# Fitting an antibody to 3-hydroxyacyl-CoA dehydrogenase

A patch of helices and neighbouring loops, mixing hydrophobic, polar and charged side chains, is the surface our antibody Fv covers on 3-hydroxyacyl-CoA dehydrogenase from Flaviflexus. Every structure and outcome here is a computed prediction, untested by experiment.

Target sequence: MNNKGEDIEPKDKFPVPPTPKERVSGPLPDPQKIAENIALGAFEVLSGYRSVQQLQRWLEPQLYVELAQRAGVRSRVRAKKSLPARVINSITCEPAEGVCEASVVVWNIDRPRGCAVRLAEHRGRWRAQALDVI

Starting antibody: VH: QVQLVQSGAEVKKPGASVKVSCKASGYTFTRYLMHWVRQAPGQGLEWIGYIGDKVSPPYYNQKFKNRVTMTRDTSTSTAYMELSRLRSEDTAVYYCARESPTDDFFVYYFDIWGQGTTLTVSS VL: DIQMTQSPSSLSASVGDRVTITCKASQSLDRYGYNYLNWYQQKPGKAPKLLIYAASTLQSGVPSRFSGSGSGTDFTLTISPVQAEDFATYYCQQRAILPRTFGAGTKLELK

A model of the two together, with the target as the first chain:
């Protein structure tokens, strides 16, 4: 609960992140699956089939704004058909505790595409710090 | 208390336009997508589209292409749907619905609905 | 677009019965390890109410006599046992891709 009444100005700054739920305690979930899902979602956003706001809770605020700007440009040229993207493979490493770097290959529409994802722990959850779609 | 309150019933002639409002209260308006759904008399539900935050472009069902516009006013926490070039087939109850996230990846549903706005389009 | 074919269009039941409503999608709703199929209940003059999301997850506050099953393209809502307050129209909805689409509805009537 709480009506803090804080006046966050979404039109002038980073979009307001989703209302946080209770902090998650316990071990972090499998970062490979999270990275794959973020990559799939990003391709769907860029193809015009997913609202970028549905990724907001999984992205650092600056990354969310960057992806939204890219999706806004692409939304003017919407794909004719929606075809499910799928993961072909992925490779992960953990260069530090609470950090995961992933290389995800996705079949998107008509060809394989690469996506680099860097995840970092935030309040007991994985969140993408970087996302580079190739 | 979370709620969505819609504008009142409308009677319009073919060719006119209608703008339905949906005022949100009890939650942070810009953190959730707002969807619009309609239901013709005795018929099922039909999805119209959604509008999100400032950086998230709206999306419209192609069936309504070039006839629907969704806007929002964050200072009043109000979403709007405008439907132009009305036809008798547009006679329906129009609902706004908030899309709520879950903890599962990309699992969402319409958790809060407005009371509905009845539009009658007749000669 | 994904077409949602719901059957039957109506059915009659008595309190205490077990009823099954089916929903078939024109393409798979499986994404990210989840099936993006929701079930809604609607009573006359009221907005729809969510019963089940992700094909089989019961929404908080919904009685356990409602259950959902299925995957891919074939989904089922089961009500057992039917109660007096369950006579309503039921809709499936896919949200795997845009545009979101609903089934045509199944009206459950008192026999």
């Amino acid at each position: 609960m709480n009506n803090k009444g804080e006046d966050i100005e979404p039109k002038d700054k980073f979009p307001v992140p989703p209302t946080p739920k209770e902090r998650v305690s316990g071990p972090l979930p499998d970062p490979q699956k999270i990275a794959e899902n973020i990559a799939l979602g990003a391709f769907e956003v860029l193809s015009g089939y997913r609202s970028v706001q549905q990724l907001q809770r999984w992205l650092e605020p600056q990354l969310y704004v960057e992806l939204a700007q890219r999706a806004g440009v692409r939304s003017r040229v919407r794909a004719k058909k929606s075809l499910p993207a799928r993961v072909i493979n992925s490779i992960t490493c953990e260069p530090a505790e609470g950090v995961c770097e992933a290389s995800v290959v996705v079949w998107n529409i008509d060809r394989p595409r690469g996506c680099a994802v860097r995840l970092a722990e935030h309040r007991g959850r994985w969140r993408a710090q970087a996302l580079d779609v190739i | 208390q979370v709620q969505l309150v819609q504008s009142g019933a409308e009677v319009k002639k073919p060719g006119a336009s209608v703008k339905v409002s949906c005022k949100a209260s009890g939650y942070t308006f810009t953190r959730y997508l707002m969807h619009w759904v309609r239901q013709a008399p005795g018929q099922g539900l039909e999805w119209i589209g959604y509008i999100g935050d400032k950086v998230s472009p709206p999306y419209y069902n192609q069936k309504f292409k070039n006839r629907v516009t969704m806007t929002r006013d964050t200072s009043t926490s109000t979403a709007y749907m405008e439907l132009s070039r009305l036809r008798s087939e547009d006679t329906a109850v129009y609902y706004c619905a908030r899309e709520s996230p879950t903890d599962d990846f990309f699992v969402y549903y319409f958790d809060i609905w407005g009371q509905g706005t009845t539009l009658t389009v007749s000669s | 677009d994904i077409q949602m074919t719901q059957s039957p269009s109506s059915l009659s039941a008595s309190v205490g019965d077990r009823v099954t409503i089916t929903c078939k999608a024109s393409q798979s709703l499986d994404r990210y390890g989840y099936n993006y199929l929701n079930w809604y209940q609607q009573k006359p003059g009221k907005a729809p109410k969510l019963l089940i999301y992700a094909a089989s997850t019961l929404q908080s506050g919904v009685p356990s006599r409602f259950s959902g099953s299925g995957s891919g393209t074939d989904f089922t809502l089961t009500i057992s046992p039917v109660q007096a307050e369950d006579f309503a129209t039921y809709y499936c909805q896919q949200r795997a891709i845009l545009p979101r689409t609903f089934g045509a509805g199944t009206k459950l009537e008192l026999k």

HC and LC mark the antibody's heavy and light chains, each numbered sequentially. Every variant is built from and compared with the parent, the best design so far.

## HC V55L + HC F105I

HC V55, in CDR-H2, rests against target Y64 and A68, while HC F105, in CDR-H3, meets target N37, I38 and W58. How do leucine and isoleucine, respectively, change binding? They boost predicted binding, and this variant becomes the parent.

The pose shifts and both positions keep their partners, with HC L55 adding target V65 and HC I105 adding target L55. These aliphatic shapes probably fit the helices better, though neither swap can claim the credit alone.

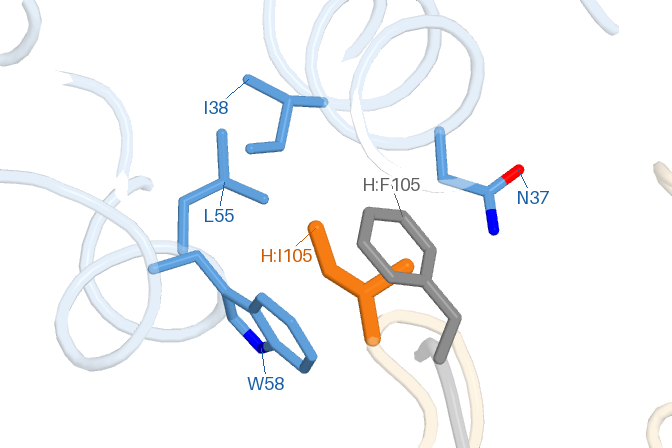
HC F105I, with the old side chain gray, the new one orange, and target N37, I38, L55 and W58 blue. In every panel, a dashed line is a polar contact in that particular model; only those that persist from model to model count as bonds in the text.

## HC Y108I

HC Y108, in CDR-H3, lies against target Q54 and hydrogen-bonds to its backbone. Is isoleucine a gain or a loss? Seemingly a large loss in predicted binding.

The antibody sits differently, with HC I108 only grazing target R113. A branched side chain may be unable to replace the flat ring against Q54.

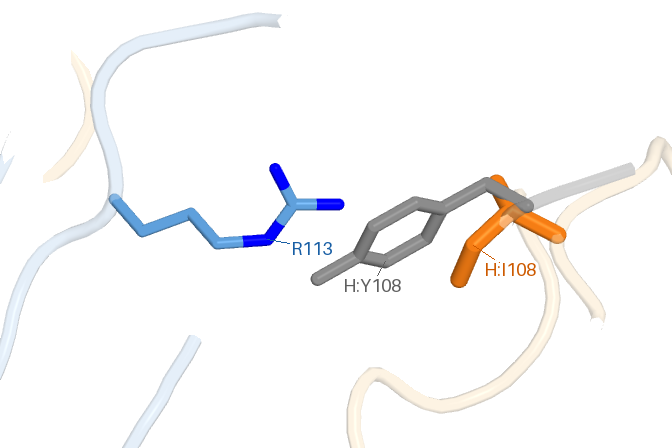
HC Y108I near target R113, with the old binder laid onto the new pose.

## HC D53T

HC D53, in CDR-H2, touches target Q53 and Y64, making a backbone hydrogen bond with the first and another hydrogen bond with the second. Should threonine be avoided? Yes, modelled binding drops sharply.

The pose is different, and HC T53 finds no lasting partner. Threonine probably cannot reproduce the carboxylate's bond to target Y64.

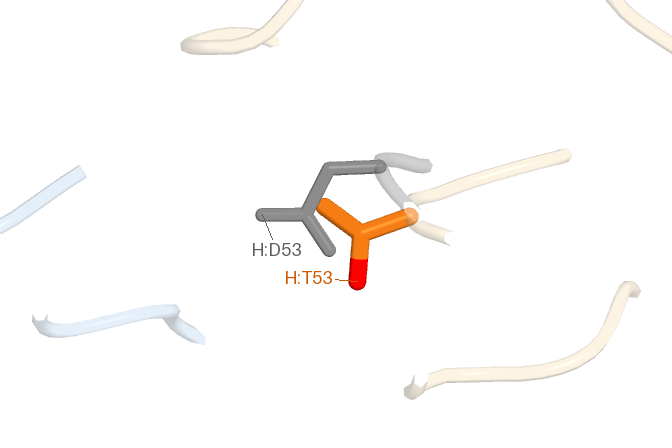
HC D53T, with the old binder laid onto the new pose.

## HC P101D + LC R31K

HC P101, in CDR-H3, contacts target R57, and LC R31, in CDR-L1, contacts target P84. Would you keep aspartate and lysine in their places? Drop them; predicted binding suffers.

In a different pose, HC D101 merely brushes target R113 and I134, and LC K31 brushes target I109. Losing proline's rigidity or arginine's broad tip could be responsible.

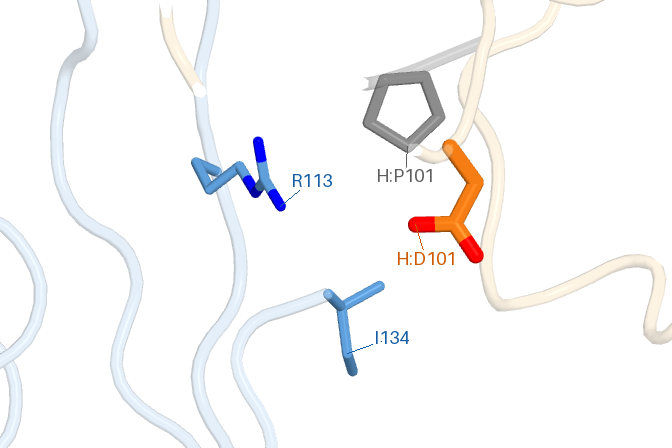
HC P101D near target R113 and I134, with the old binder laid onto the new pose.

## HC L55F

HC L55 covers target Y64, V65 and A68. Does a larger phenylalanine raise binding? It doesn't; it is predicted to lower it.

As the pose shifts, the ring keeps V65 and A68 but loses Y64, and LC Y32 stops packing against target E44. This helical surface seems to accommodate leucine better than a rigid ring.

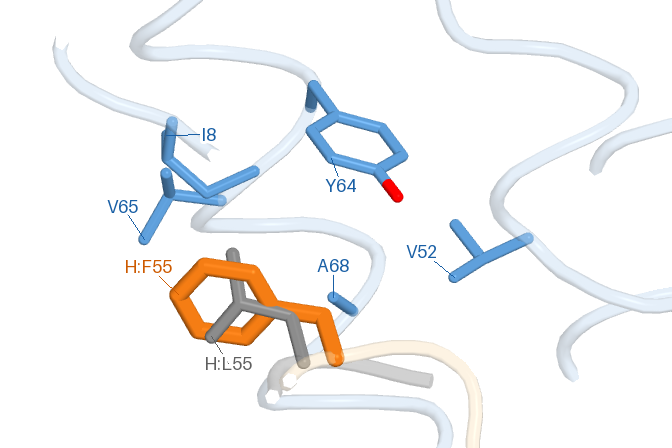
HC L55F among target I8, V52, Y64, V65 and A68.

## HC T28Y

HC T28, in CDR-H1, scarcely reaches target D7. Will tyrosine let the antibody engage more strongly? No, about as strongly in the prediction, so the parent stays.

In a shifted pose, HC Y28 meets target E9, K11 and F14 and hydrogen-bonds to the K11 backbone. Target D7 gains a backbone hydrogen bond with HC K54 and a salt bridge with HC R72. The contacts don't explain why all this brings no benefit.

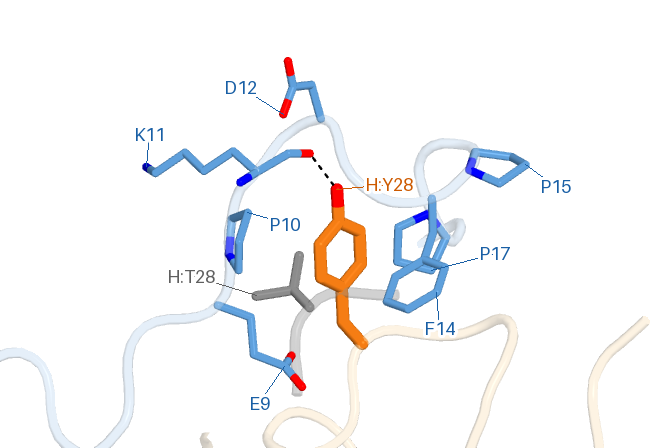
HC T28Y beside target residues including E9, K11 and F14.

## HC L33R

HC L33, in CDR-H1, nestles against target S51, Q53 and Q54. What does arginine do to binding? It severely erodes predicted binding.

No reliable pose emerges, so we cannot read new contacts. Although the neighbours are polar, the space may be too snug for a long, charged side chain.

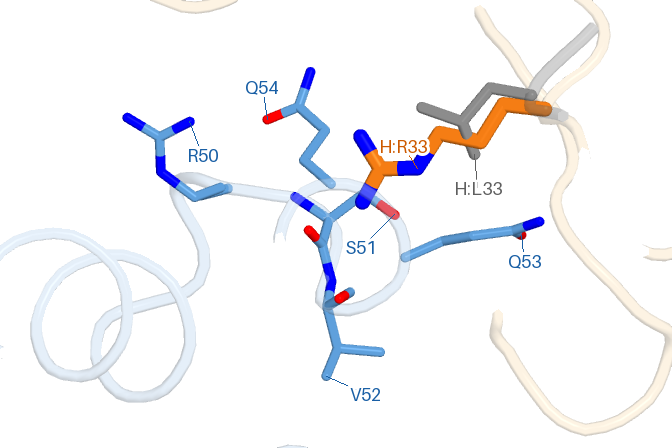
HC L33R laid onto the earlier pose, beside target R50, S51, V52, Q53 and Q54.

## HC L33V + HC F106Y

Valine shortens HC L33 beside target S51, Q53 and Q54, while tyrosine adds a hydroxyl to HC F106, which touches target N37, L40 and R50 from CDR-H3. Gain or loss, in your view? Seemingly a heavy loss for computed binding.

The antibody cannot be placed with confidence. Valine might leave a gap, or the hydroxyl might be buried without a partner; the pair cannot tell us which.

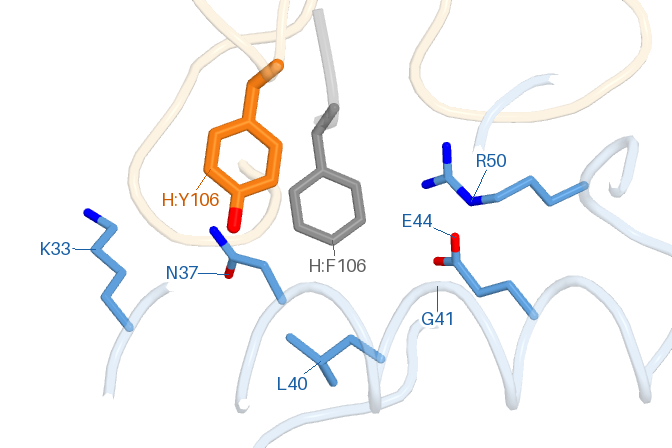
HC F106Y laid onto the earlier pose, near target residues including N37, L40 and R50.

## HC V107Y + LC R31F

HC V107, in CDR-H3, has no consistent target contact, whereas LC R31 leans on target P84. Should these two aromatic replacements be avoided? Yes, expected binding falls steeply.

The pose is too uncertain to interpret. Tyrosine could distort CDR-H3, or phenylalanine could suit CDR-L1 poorly, but both are guesses.

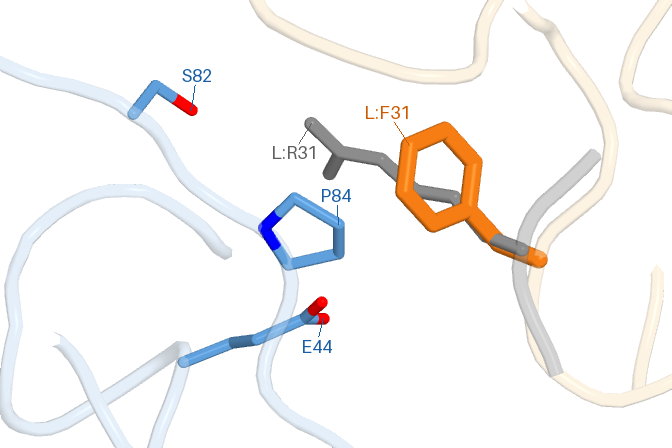
LC R31F laid onto the earlier pose, near target E44, S82 and P84.

## LC I97D

LC I97, in CDR-L3, just skims target S82. Would you keep an aspartate here or drop it? Either way; predicted binding hardly moves, and we stay with the parent.

LC D97 skims target K81 instead. With the pose shifted, target R57 gains a backbone hydrogen bond with HC T102 and a salt bridge with HC D103, to no evident advantage. LC position 97 may be too peripheral to matter much.

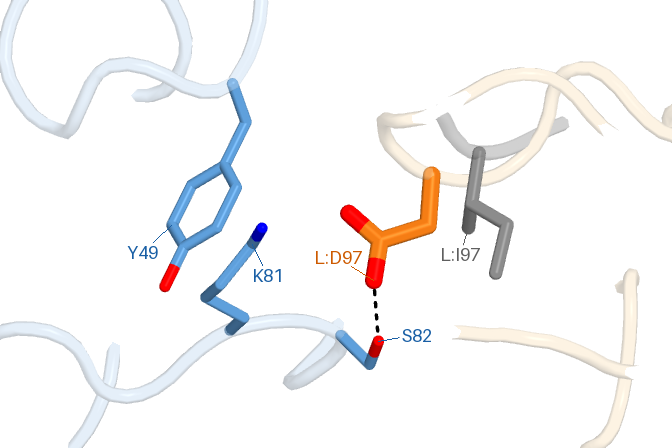
LC I97D near target Y49, K81 and S82.

## HC L33T

Threonine offers a hydroxyl where HC L33 touches the polar target residues S51, Q53 and Q54. Does that raise binding? It doesn't; modelled binding is far lower.

No trustworthy pose results. Leucine's size and shape probably count for more here than matching the neighbours' polarity.

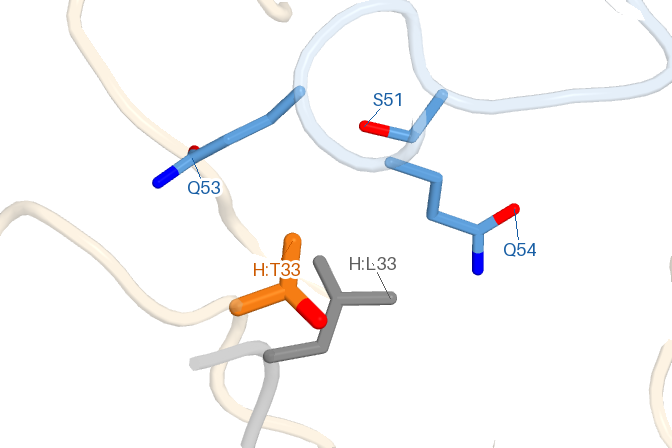
HC L33T with target S51, Q53 and Q54.

## LC R95E

LC R95, in CDR-L3, makes only glancing contact with target Q54. Will reversing its charge let the antibody engage more strongly? Yes, more strongly by prediction, and this variant becomes the parent.

LC E95 has no stable target contact, and as the pose shifts HC F106 loses target L40, so direct contacts don't explain the gain. In the starting design, however, LC R95 lies near the positive target R50, which suggests that glutamate relieves a repulsion.

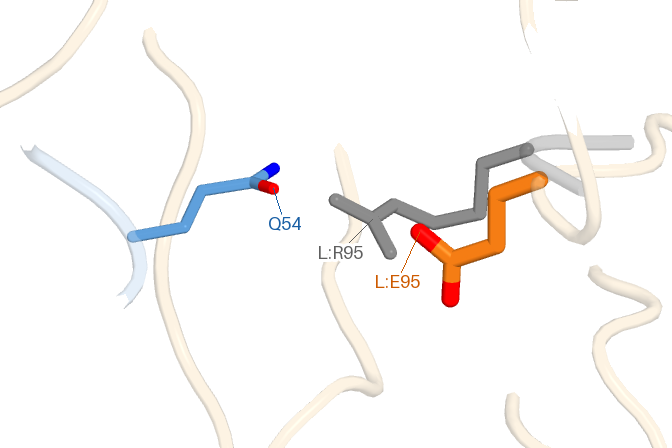
LC R95E near target Q54.

## HC F106W

HC F106 now sits against target N37, G41 and R50. How does tryptophan change binding? It erodes computed binding.

The larger ring retains those partners and adds target L55, but HC R31 loses its backbone hydrogen bond with target Q53. Extra bulk here may disturb the fit elsewhere.

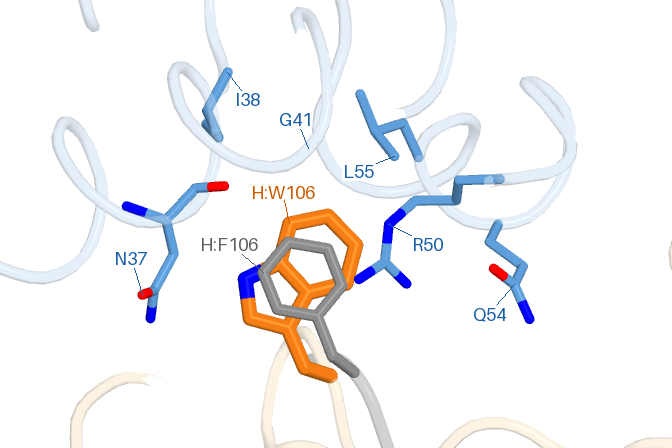
HC F106W among target N37, I38, G41, R50, Q54 and L55.

## HC Y32F

HC Y32, in CDR-H1, lightly brushes target Q53. Is removing its hydroxyl a gain or a loss? Seemingly neither; predicted binding is a wash, and the parent stands.

HC F32 settles against target P17. The hydroxyl apparently contributes little.

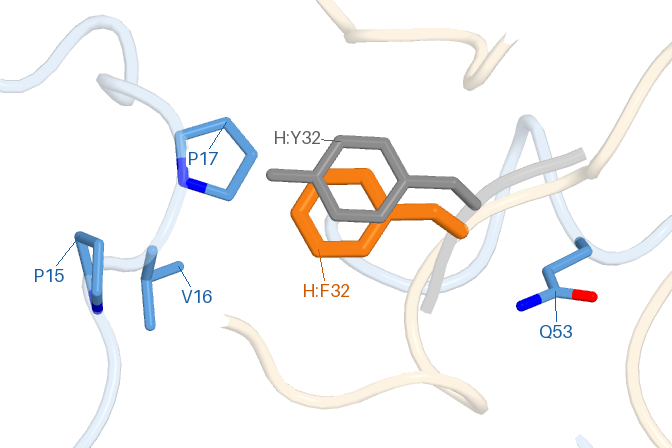
HC Y32F with target P15, V16, P17 and Q53.

## HC Y108F

HC Y108 rests on target Q54 and hydrogen-bonds to its backbone. Should phenylalanine, which lacks the hydroxyl, be avoided? No, it boosts predicted binding and is carried forward.

HC F108 keeps the packing and gives up the bond. Taken with the isoleucine result, this suggests that the ring is what matters. The hydroxyl's bond may not repay the cost of removing it from water.

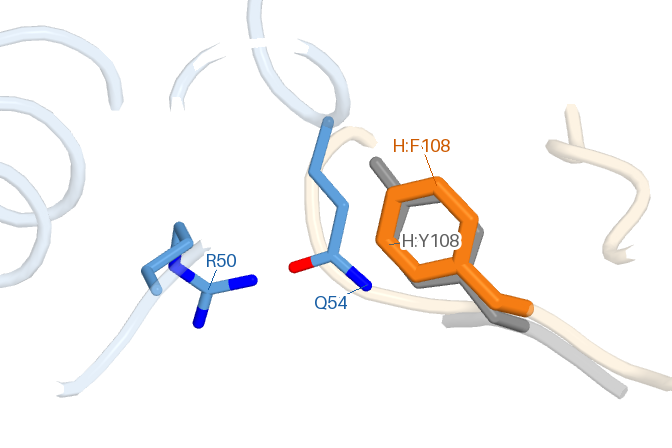
HC Y108F beside target R50 and Q54.

## HC I105F + LC R31G

HC I105 touches target N37, I38, L55 and W58, and LC R31 touches target P84. Would you keep a variant with phenylalanine and glycine there? Drop it; modelled binding suffers.

HC F105 misses target L55, LC G31 holds no contact, and HC F106 trades target N37 for L55. Lost packing at either swapped position could account for the decline.

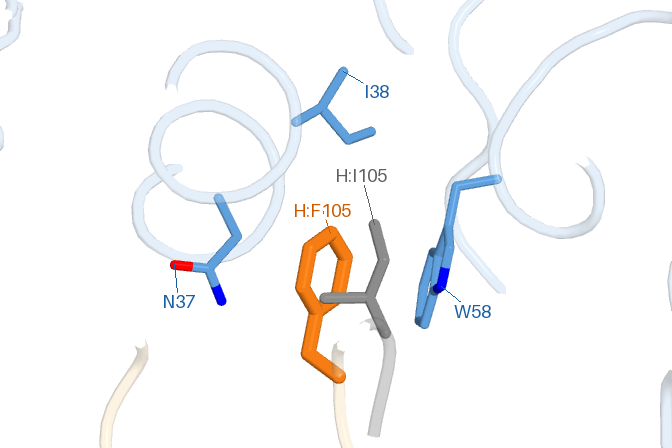
HC I105F with target N37, I38 and W58, the old binder laid onto the new pose.

## HC L33S + HC F108N

HC L33 and HC F108 both press on target Q54, and the leucine also covers target S51 and Q53. Do the smaller, polar serine and asparagine raise binding? They don't; predicted binding falls a long way.

In the shifted pose, HC S33 only grazes target Q53, and HC N108 target Q54. Hydrogen bonds from HC T30, Y50 and E99 to target Q53, S51 and Q54 disappear. HC F106 picks up target Q54 and L55, and LC Y32 target N37, without making up the loss. The larger hydrophobic side chains probably help hold that polar network in place.

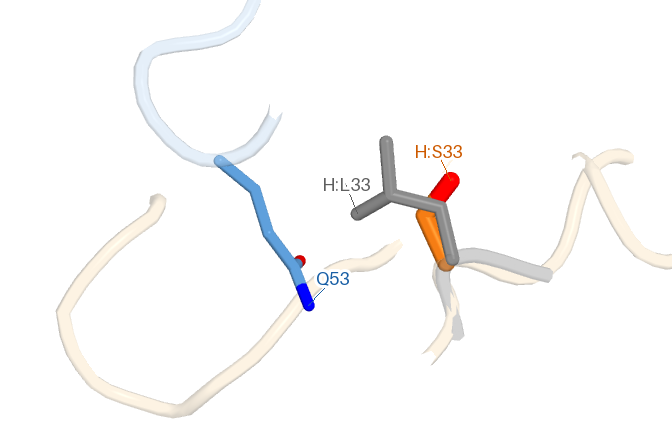
HC L33S near target Q53, with the old binder laid onto the new pose.

## What this target wants

The best design carries HC V55L + HC F105I + HC Y108F + LC R95E. It is predicted to bind far better than the starting antibody, with a confidently modelled interface.

Final sequence: VH: QVQLVQSGAEVKKPGASVKVSCKASGYTFTRYLMHWVRQAPGQGLEWIGYIGDKLSPPYYNQKFKNRVTMTRDTSTSTAYMELSRLRSEDTAVYYCARESPTDDIFVFYFDIWGQGTTLTVSS VL: DIQMTQSPSSLSASVGDRVTITCKASQSLDRYGYNYLNWYQQKPGKAPKLLIYAASTLQSGVPSRFSGSGSGTDFTLTISPVQAEDFATYYCQQEAILPRTFGAGTKLELK

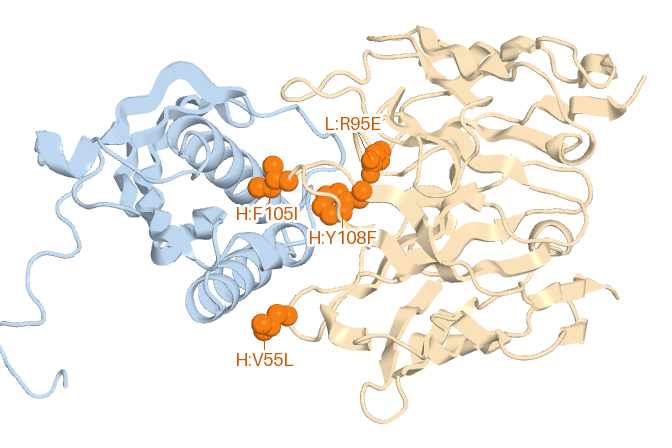
The final complex, with the target pale blue, the binder pale orange and side chains that differ from the start as orange spheres.

The predictions favor a hydrogen-bond network centred on target S51, Q53 and Q54. HC Y50 and S56 hold the first, HC T30 and D53 the second, and HC E99 the third, with HC D53 also bonding to target Y64. Beside this network, they favor hydrophobic cover: leucine at HC 33 and an aromatic ring, preferably phenylalanine, at HC 108.

Around that centre, they favor medium-sized aliphatic side chains, with HC L55 against target Y64, V65 and A68, and HC I105 against target I38, L55 and W58. Near target R50, they prefer phenylalanine at HC 106 and glutamate over arginine at LC 95. HC P101 and T102 at target R57, LC R31 at target P84 and LC Y32 at target L40 and E44 complete the interface.

They argue against shrinking or charging HC L33, replacing HC D53 with threonine, removing the ring at HC 108, and enlarging HC L55 or F106. Extra contacts at the rim bring no clear predicted gain.